Student: The target is a polymerase beta nucleotidyltransferase domain-containing protein from Myxococcia, possibly just one domain of it.

Target sequence: MDLPELERCLRETLHGFEDVRLALLFGSRAKGRAREGSDVDLAVDAPRAMLGAIGAKVSAAVGAEVDVVRLSEASIPLLRELIRDSLVVHEGTAGAGALWRSRTLALLETDGPWYDRMRDAWIASVARRGLTHGQ

Starting antibody Fv: VH: QVQLVQSGAEVKKPGSSVKVSCKASGYSFYWFTFNWVRQAPGQGLEWIGQIDSLFATTNYNAKFQGRVTITVDKSTTTAYMELSSLRSEDTAVYFCAGNDSFDTWDYLDYWGQGTTVTVSS VL: DIQMTQSPSSLSASVGDRVTITCKASQDISKKLAWYQQKPGKAPKFLIYYASSRDWGVPDRFSGSGSGTDFTLTISSLQPEDFATYFCQQYRTLPYTFGQGTKLEIK

Computed backbone of the complex, before any changes:
């Protein structure tokens, strides 16, 4: 299933999930780098109780493993990936994607530079001690 | 799973102020919108106002405008509601409640245990 | 402000009964309606969002329906733990408003 076909399938499958406020496709499939057997990665703003139902319905429709994460639980690195490389595949209300993007960009302007400084200091510290193969 | 833990019960005199705290735990604090809802004895629920964690943007019920101040401390993921010029009809259980959606206008998924405020002479 | 009117204000029922609680909005709220259960001395417990969707762990005997201005909560086979006060809430616009509550008592 190529990306345009996957996008259409996701939009059709998620249509009618009115209580899913936003769903974003991310990961290798959103980047056009998927291999055979790649998972489908979704980030959603939805009740935690729905994650199982969303995952099951999407998995059945696309015929692949589906990983679903909540947007409220996304790390700074994941939020950056979502801003950079994700595709909106469902909006529960008009403009949900634009609202999320606007608020996420504001968050990243405030907290992103701090996170980068802490990460860079850690990497520099590990490099001075001889980095192991796993980072 | 978000948990909301509120400060303890308060007994206040008319004309004074009360400040109730609500600490959120169990996830990243970036998105949470804190709402304050009160319930007078034997009465229904009344929404007081809200604050989002990201920009500290407030919305107040007009009934309380001028007497209520809602604030958030982002570093401790704690919201505060201060109600001034207390009257006997302000005697109620005050709940914090909220949702961790990026959309600030939503149903109230998580509830604190409530803080009883008694206003009497 | 959108007014929410619940009916009845109180109800006596027996274990096993089917009960229906209604909630009426003063203007169109689409499906932006939630239901809460509250037991004495406790915080409200979230039951139903978007008029008809059950939260995690809410038993199948609870069902919600409606759109626009008229909504119902139905308990199909009442259990001892279901005796509580039930509130509806619109979240279409600020200020959020609640129904006055329906107290469900054991007969």
């Amino acid at each position: 299933m190529d990306l345009p076909e996957l996008e259409r399938c996701l939009r059709e499958t998620l249509h009618g999930f009115e209580d899913v406020r936003l769903a974003l496709l991310f990961g290798s499939r959103a980047k056009g780098r998927a291999r055979e057997g790649s998972d489908v990665d979704l980030a959603v703003d939805a009740p935690r109780a729905m994650l199982g139902a969303i995952g099951a319905k999407v998995s059945a429709a696309v015929g692949a493993e589906v990983d679903v994460v909540r947007l409220s639980e996304a790390s700074i690195p994941l939020l950056r990936e979502l801003i950079r490389d994700s595709l909106v595949v469902h909006e529960g209300t008009a403009g949900a994607g634009a609202l999320w993007r606007s608020r996420t960009l504001a968050l990243l302007e405030t907290d992103g530079p701090w996170y980068d400084r802490m990460r860079d200091a850690w990497i520099a510290s590990v490099a001075r001690r001889g980095l192991t193969h796993g980072q | 799973q978000v948990q909301l833990v509120q400060s303890g019960a308060e007994v206040k005199k008319p004309g004074s102020s009360v400040k109730v705290s609500c600490k959120a735990s169990g996830y990243s604090f970036y998105w949470f919108t804190f709402n304050w809802v009160r319930q007078a004895p034997g009465q229904g629920l009344e929404w007081i106002g809200q604050i989002d964690s990201l920009f500290a943007t407030t919305n107040y019920n007009a009934k309380f405008q001028g007497r209520v101040t809602i604030t958030v401390d982002k570093s401790t993921t704690t919201a505060y509601m201060e109600l001034s010029s207390l009257r006997s009809e302000d005697t109620a259980v005050y709940f914090c409640a909220g949702n961790d959606s990026f959309d600030t206008w939503d149903y109230l998924d998580y509830w604190g245990q409530g803080t009883t405020v008694t206003v009497s002479s | 402000d959108i007014q929410m009117t619940q009916s009845p204000s109180s109800l006596s029922a027996s274990v096993g009964d089917r009960v229906t609680i209604t909630c009426k909005a003063s203007q169109d709220i689409s499906k932006k309606l939630a239901w809460y259960q509250q037991k004495p001395g406790k915080a409200p417990k979230f039951l139903i969002y978007y008029a008809s969707s059950r939260d995690w762990g809410v038993p199948d005997r609870f069902s919600g329906s409606g759109s626009g201005t008229d909504f119902t909560l139905t308990i199909s086979s009442l259990q001892p733990e279901d005796f509580a006060t039930y509130f509806c809430q619109q979240y279409r616009t600020l200020p959020y408003t609640f129904g006055q509550g329906t107290k469900l008592e054991i007969k």

Where does the antibody sit?

Tutor: Across helices bearing S72, W100, R103 and L107, strands bearing R21, D45 and R70, and a loop with E18 and D19. Target residues go unprefixed, H: and L: mark the heavy and light chains, and numbering is sequential along each chain. Every structure and binding change here is computed, with no measurement to confirm it.

Student: Take the start as the reference. In CDR-H1, H:S28 grazes S72 and H:F29 has no steady contact. How is binding affected by H:S28G with H:F29L?

Tutor: Positively, by prediction, so this mutant becomes the reference. H:G28 brushes S72 and E73, and H:L29 brushes S72. Glycine may let the loop settle closer, but neither change is tested alone.

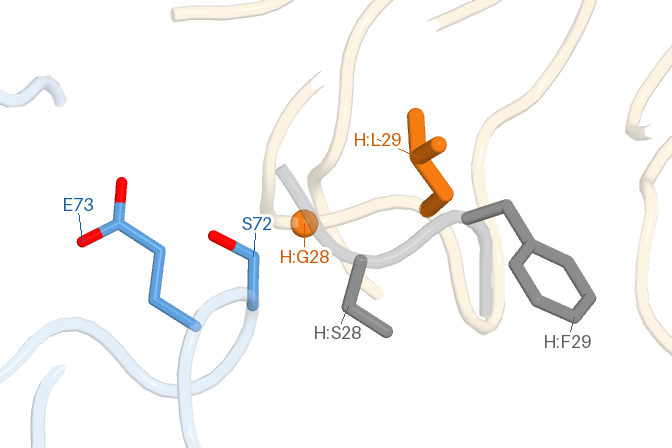
H:S28G and H:F29L near S72 and E73, with old side chains gray, new ones orange and target residues blue. Dashes in these pictures mark polar contacts in a single prediction; a bond that most other predictions lack is treated as absent in the text.

Student: H:D100, in CDR-H3, salt-bridges R70, hydrogen-bonds and packs with S72, and lies near the like-charged E73. Is H:D100Y likely to hurt?

Tutor: Yes, it likely hurts badly, and no reliable pose emerges. Tyrosine probably sacrifices the charge pairing with R70 while adding awkward bulk.

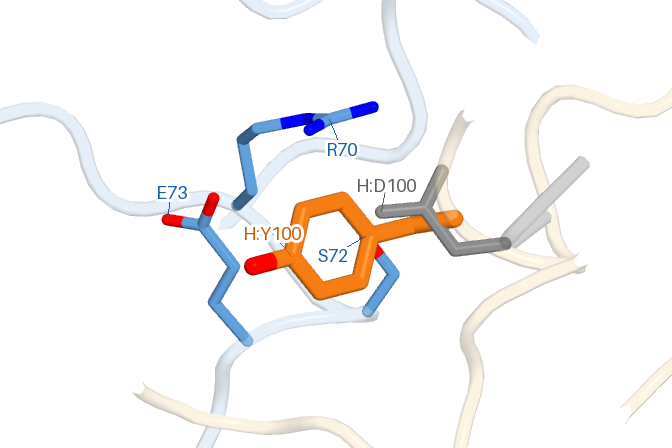
H:D100Y with R70, S72 and E73.

Student: H:F102, also in CDR-H3, packs against R21, L22, D45, A96, L99 and W100, and its backbone hydrogen-bonds to R103. Is H:F102V a stronger binder?

Tutor: No, it is predicted to be weaker. Valine touches D45, L71 and W100 and makes a backbone hydrogen bond to D45, while H:Y30 loses L79. In this setting it seems to underfill the pocket.

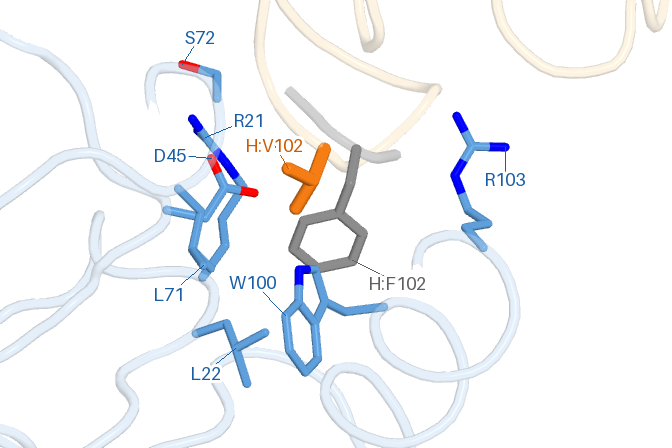
H:F102V with L22, D45, L71 and W100.

Student: H:W31, in CDR-H1, rests against S72 and L107. Is H:W31L going to bind worse?

Tutor: Yes, far worse in the prediction, with no dependable pose. Perhaps this reference needs a large ring there to seat the loop.

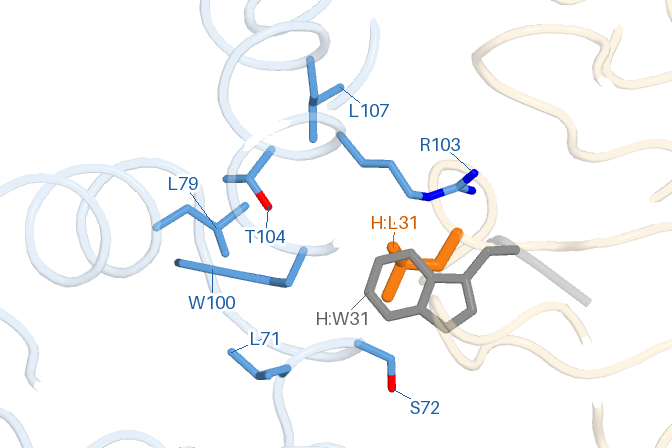
H:W31L with S72, W100, R103 and L107.

Student: Back to H:F102, in its pocket by L22, L99 and W100. Might H:F102E be expected to bind more poorly?

Tutor: Yes, much poorer binding is expected, and the model finds no convincing placement. Burying a carboxylate among hydrophobic residues, beside the acidic D45, is probably costly.

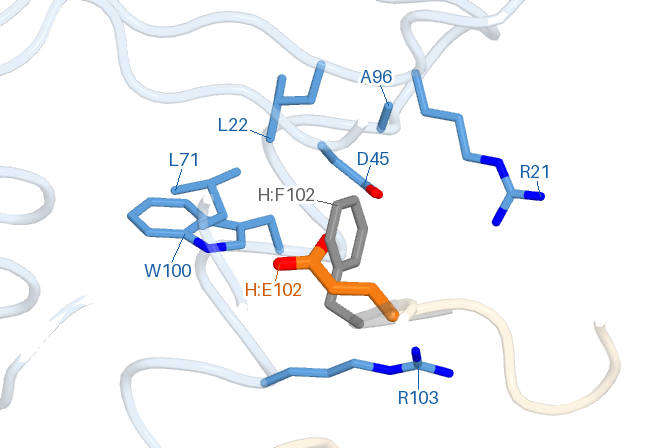
H:F102E with L22, D45, A96 and W100.

Student: H:W31 contacts S72 and L107, H:L54 in CDR-H2 contacts R103 and L107, and H:T104 in CDR-H3 grazes R103. Can H:W31M, H:L54D and H:T104Y together out-bind the reference?

Tutor: No, the mutant is predicted to fall far short, without a trustworthy pose. Losing the ring and putting charge beside L107 could both hurt, but this mutant cannot apportion blame.

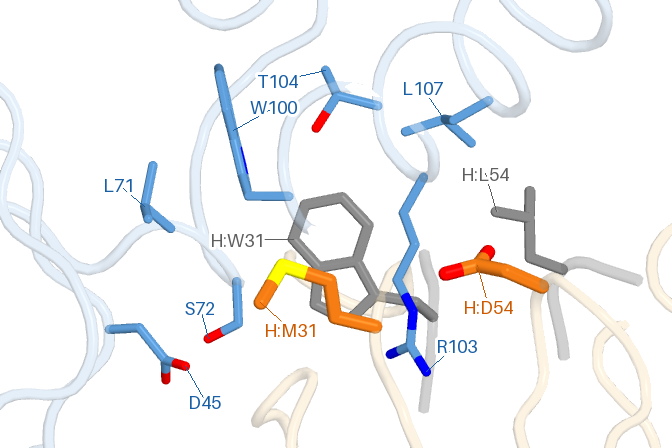
H:W31M and H:L54D with S72, R103 and L107.

Student: How is binding affected by H:T104Y alone, given that threonine only skims R103?

Tutor: Very negatively in the model, again with no settled pose. This change could by itself account for the previous result. So faint a contact explains little, though the loop may lack room for a ring.

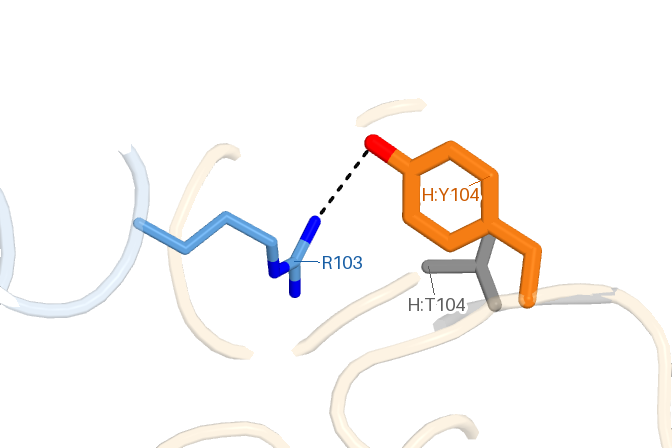
H:T104Y with R103.

Student: H:L29 brushes S72, H:W31 meets S72 and L107, and H:F102 fills its pocket. Is combining H:L29T, H:W31Y and H:F102I likely to hurt?

Tutor: No, predicted binding stays about the same, and the reference stands. H:T29 has no steady contact, while H:Y31 packs on S72 and hydrogen-bonds to W100 and T104. H:I102 keeps L22, D45 and W100, with backbone hydrogen bonds to D45 and R103. H:K74 gains a hydrogen bond to T110, and L:Y49 loses M50. Polar gains may offset lost packing.

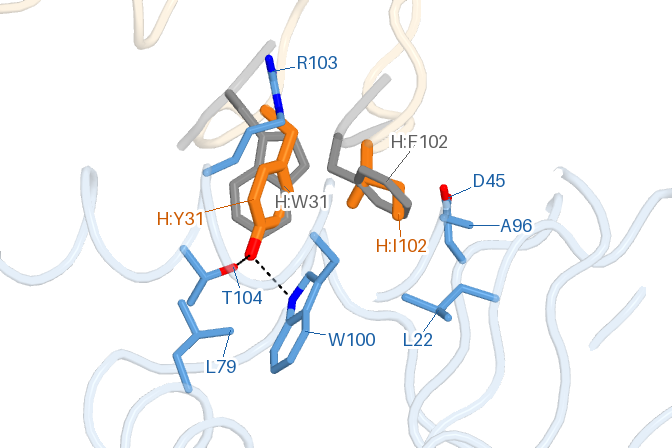
H:F102I and H:W31Y with L22, D45, W100 and T104.

Student: H:W31 and H:F102 still have their original rings against the target, and H:S53 in CDR-H2 has no steady contact. Is the mutant with H:W31L, H:S53L and H:F102V a stronger binder?

Tutor: Yes, it is predicted to be stronger and becomes the reference, although H:W31L and H:F102V each lose alone. The pose shifts. H:L31 packs on S72 and R103, H:L53 reaches W114, and H:V102 touches D45, L99 and W100, with a backbone hydrogen bond to D45. H:Q3 gains W122 and H:Y27 gains R119 and W122, while H:L54 leaves L107 and H:D100 moves away from E73. The smaller side chains may suit the new seating, but H:S53L is never isolated, so the credit is shared.

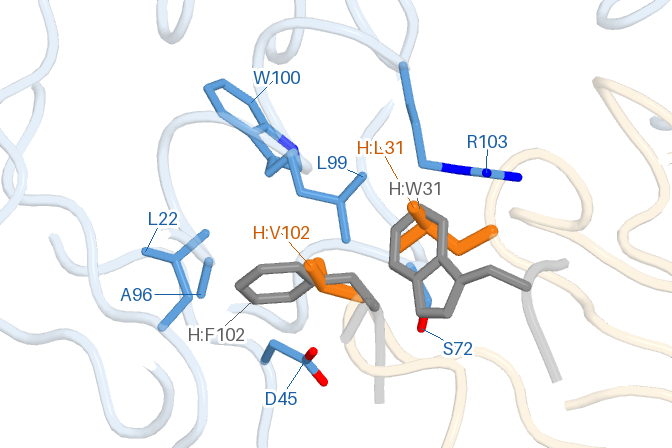
H:F102V and H:W31L with D45, S72, L99, W100 and R103.

Student: H:Y30, in CDR-H1, now packs against L79, T104, L107 and Y115 and hydrogen-bonds to W100, with a backbone hydrogen bond to R103. Is H:Y30L going to bind worse?

Tutor: Yes, worse by prediction. Leucine keeps L79, L107 and Y115 but loses T104 and those hydrogen bonds. H:L54 regains L107, while H:G28 loses a backbone bond to S72. Hydrophobic packing alone seems insufficient here.

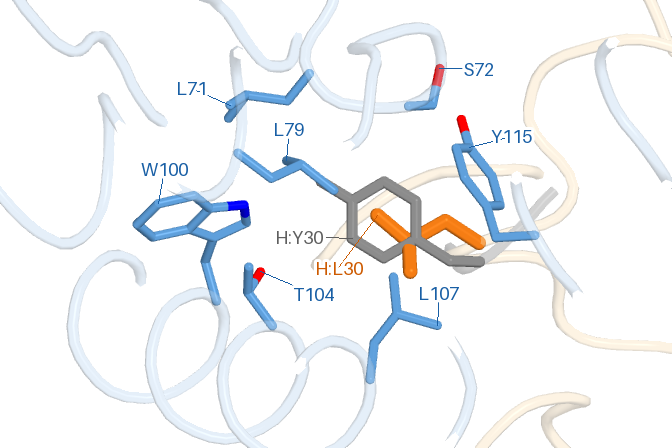
H:Y30L with L79, W100, T104, L107 and Y115.

Student: H:D100 pairs with R70 and hydrogen-bonds to S72, while L:R54 in CDR-L2 grazes A49. Might H:D100E with L:R54L be expected to bind more poorly?

Tutor: No, binding should be similar, so neither change is kept. Glutamate retains the salt bridge and S72 packing without the hydrogen bond, L:L54 still grazes A49, and H:V102 loses L99. The charge seems to matter more than the length.

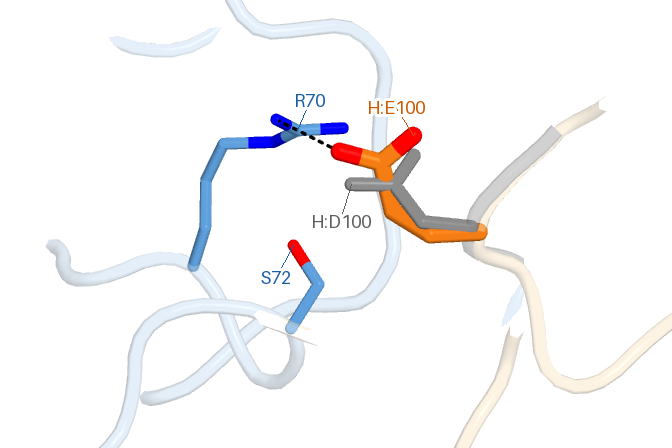
H:D100E with R70 and S72.

Student: Neither H:F34 in CDR-H1 nor L:Y96 in CDR-L3 steadily touches the target, and H:D100 still engages R70 and S72. Can H:F34A, H:D100E and L:Y96L out-bind the reference?

Tutor: Yes, the prediction says they can, and all three carry forward. H:E100 holds R70 and S72, while H:A34 and L:L96 stay out of contact. H:Y30 gains a hydrogen bond to the L71 backbone, but H:S101 loses one to D45, H:Y107 loses one to R21, and H:V102 loses L99. The contacts don't clearly explain the gain; removing the rings may reposition the loops.

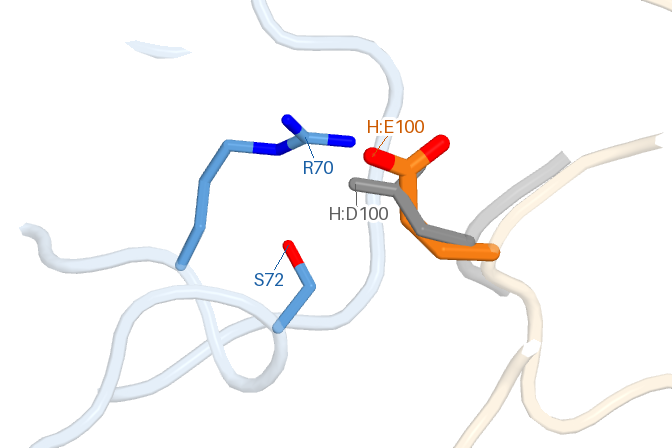
H:D100E with R70 and S72.

Student: In CDR-H1, H:G26 skims W122 and H:L31 packs on L71 and S72. In CDR-H3, H:D106 salt-bridges R21. How is binding affected by H:G26L, H:L31V and H:D106F?

Tutor: Very negatively, the model suggests, and it cannot place the antibody reliably. Losing the R21 salt bridge is a plausible cause, but so are a stiffer loop and the shorter valine.

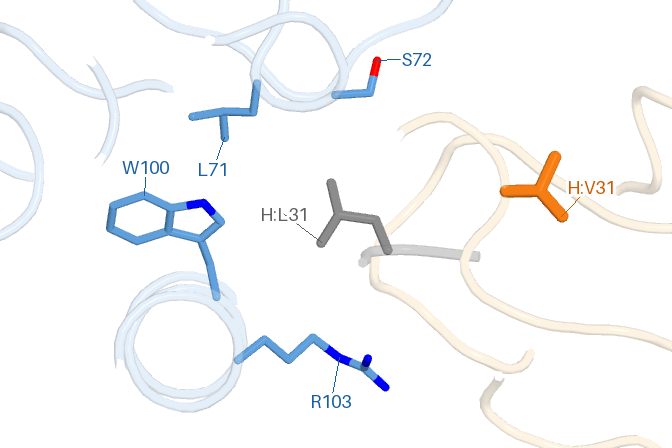
H:L31V, laid onto the reference's pose, with L71, S72, W100 and R103.

Student: H:G28 shares a backbone hydrogen bond with S72. H:Y30 hydrogen-bonds to L71, W100 and R103 amid its packing, and H:D103 in CDR-H3 leans on R21. Are H:G28A, H:Y30F and H:D103L likely to hurt?

Tutor: Yes, they likely hurt a great deal. The pose shifts, H:A28 merely grazes Y115, and H:F30 keeps its packing but no hydrogen bonds. H:L103 spreads over R21, D45, L99 and W100, yet the R119 and W122 contacts vanish and H:E100 nears the like-charged E73. Extra packing apparently cannot replace the polar anchors, though no single change can be blamed.

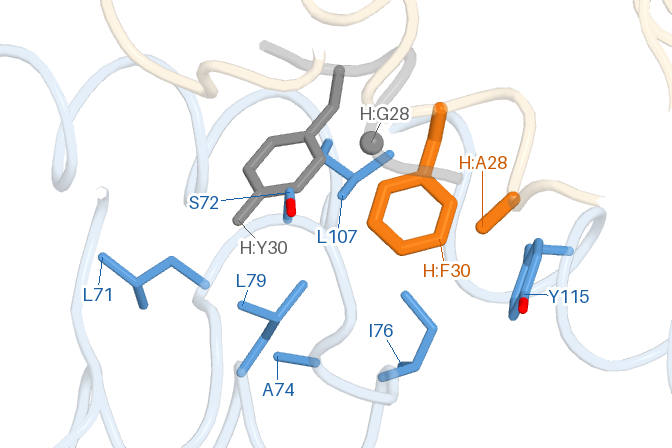
H:Y30F and H:G28A with L71, S72, L79, L107 and Y115.

Student: H:W105, in CDR-H3, makes no steady target contact. Is H:W105I a stronger binder?

Tutor: Yes, it is computed to be stronger and becomes the reference. Isoleucine makes no steady contact either, so the effect is presumably indirect, through loop shape. H:S101 regains its hydrogen bond to D45, H:D103 forms one to T93, and H:V102 reaches A96. Some packing goes: H:Y30 on Y115, H:S101 on R21 and H:V102 on D45.

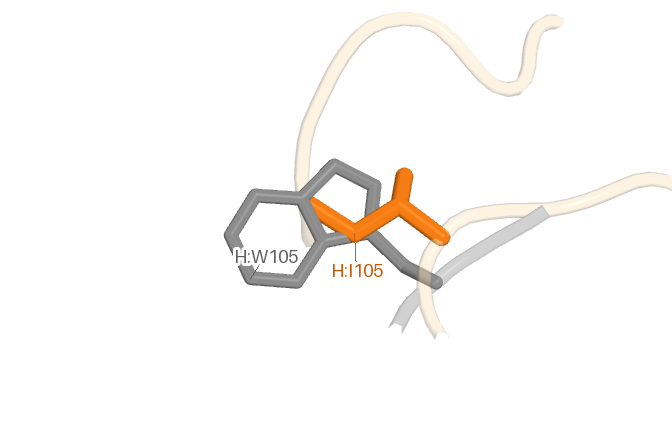
H:W105I, with no target residue close enough to draw.

Student: H:S101 hydrogen-bonds to R21 and D45. H:V102 touches A96 and W100, its backbone bonded to D45, and framework residue L:Y49 covers D19, P47 and M50. Is the mutant with H:S101E, H:V102I and L:Y49S going to bind worse?

Tutor: Yes, far worse by prediction. H:E101 gains a salt bridge to R70 and a hydrogen bond to the A46 backbone, but sits against the acidic D45. H:I102 packs on R21, D45, L99 and W100, and H:D103 pairs with R21, while L:S49 only grazes P47. Charge repulsion and lost aromatic packing probably outweigh the gains.

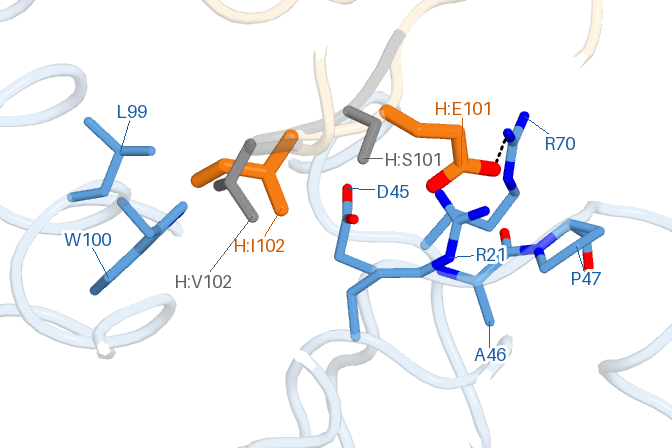
H:V102I and H:S101E with R21, D45, A46, R70 and W100.

Student: Which design comes out best overall?

Tutor: The one carrying H:S28G, H:F29L, H:W31L, H:F34A, H:S53L, H:D100E, H:F102V, H:W105I and L:Y96L. It is predicted to bind far better than the start, with a confidently modelled interface.

Its sequence: VH: QVQLVQSGAEVKKPGSSVKVSCKASGYGLYLFTANWVRQAPGQGLEWIGQIDLLFATTNYNAKFQGRVTITVDKSTTTAYMELSSLRSEDTAVYFCAGNESVDTIDYLDYWGQGTTVTVSS VL: DIQMTQSPSSLSASVGDRVTITCKASQDISKKLAWYQQKPGKAPKFLIYYASSRDWGVPDRFSGSGSGTDFTLTISSLQPEDFATYFCQQYRTLPLTFGQGTKLEIK

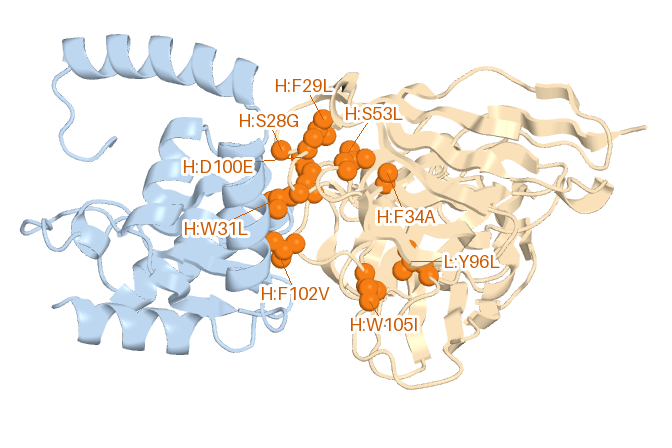
The final complex, with the target pale blue, the binder pale orange and side chains that differ from the start as orange spheres.

Student: So what does this target want from a binder?

Tutor: The predictions favor acids facing its arginines: H:D100 or H:E100 at R70, H:D52 at R103 and H:D106 at R21. They favor H:Y30, whose ring packs by L79 and L107 while it hydrogen-bonds to L71 and W100, and H:G28, whose backbone meets S72. Beside D45 they favor the small, neutral H:S101, followed by a hydrophobic residue at H:102 against W100. H:L54 and H:F55 cover R103, and L:Y49 and L:Y50 cover the patch around D19.

Size at H:31 and H:102 depends on context, with leucine and valine winning only together and alongside H:S53L. Trimming rings away from the interface can also help, as at H:105. The predictions argue against tyrosine at H:100 or H:104, acids crowding D45, and trading the hydrogen bonds of H:Y30 for packing alone.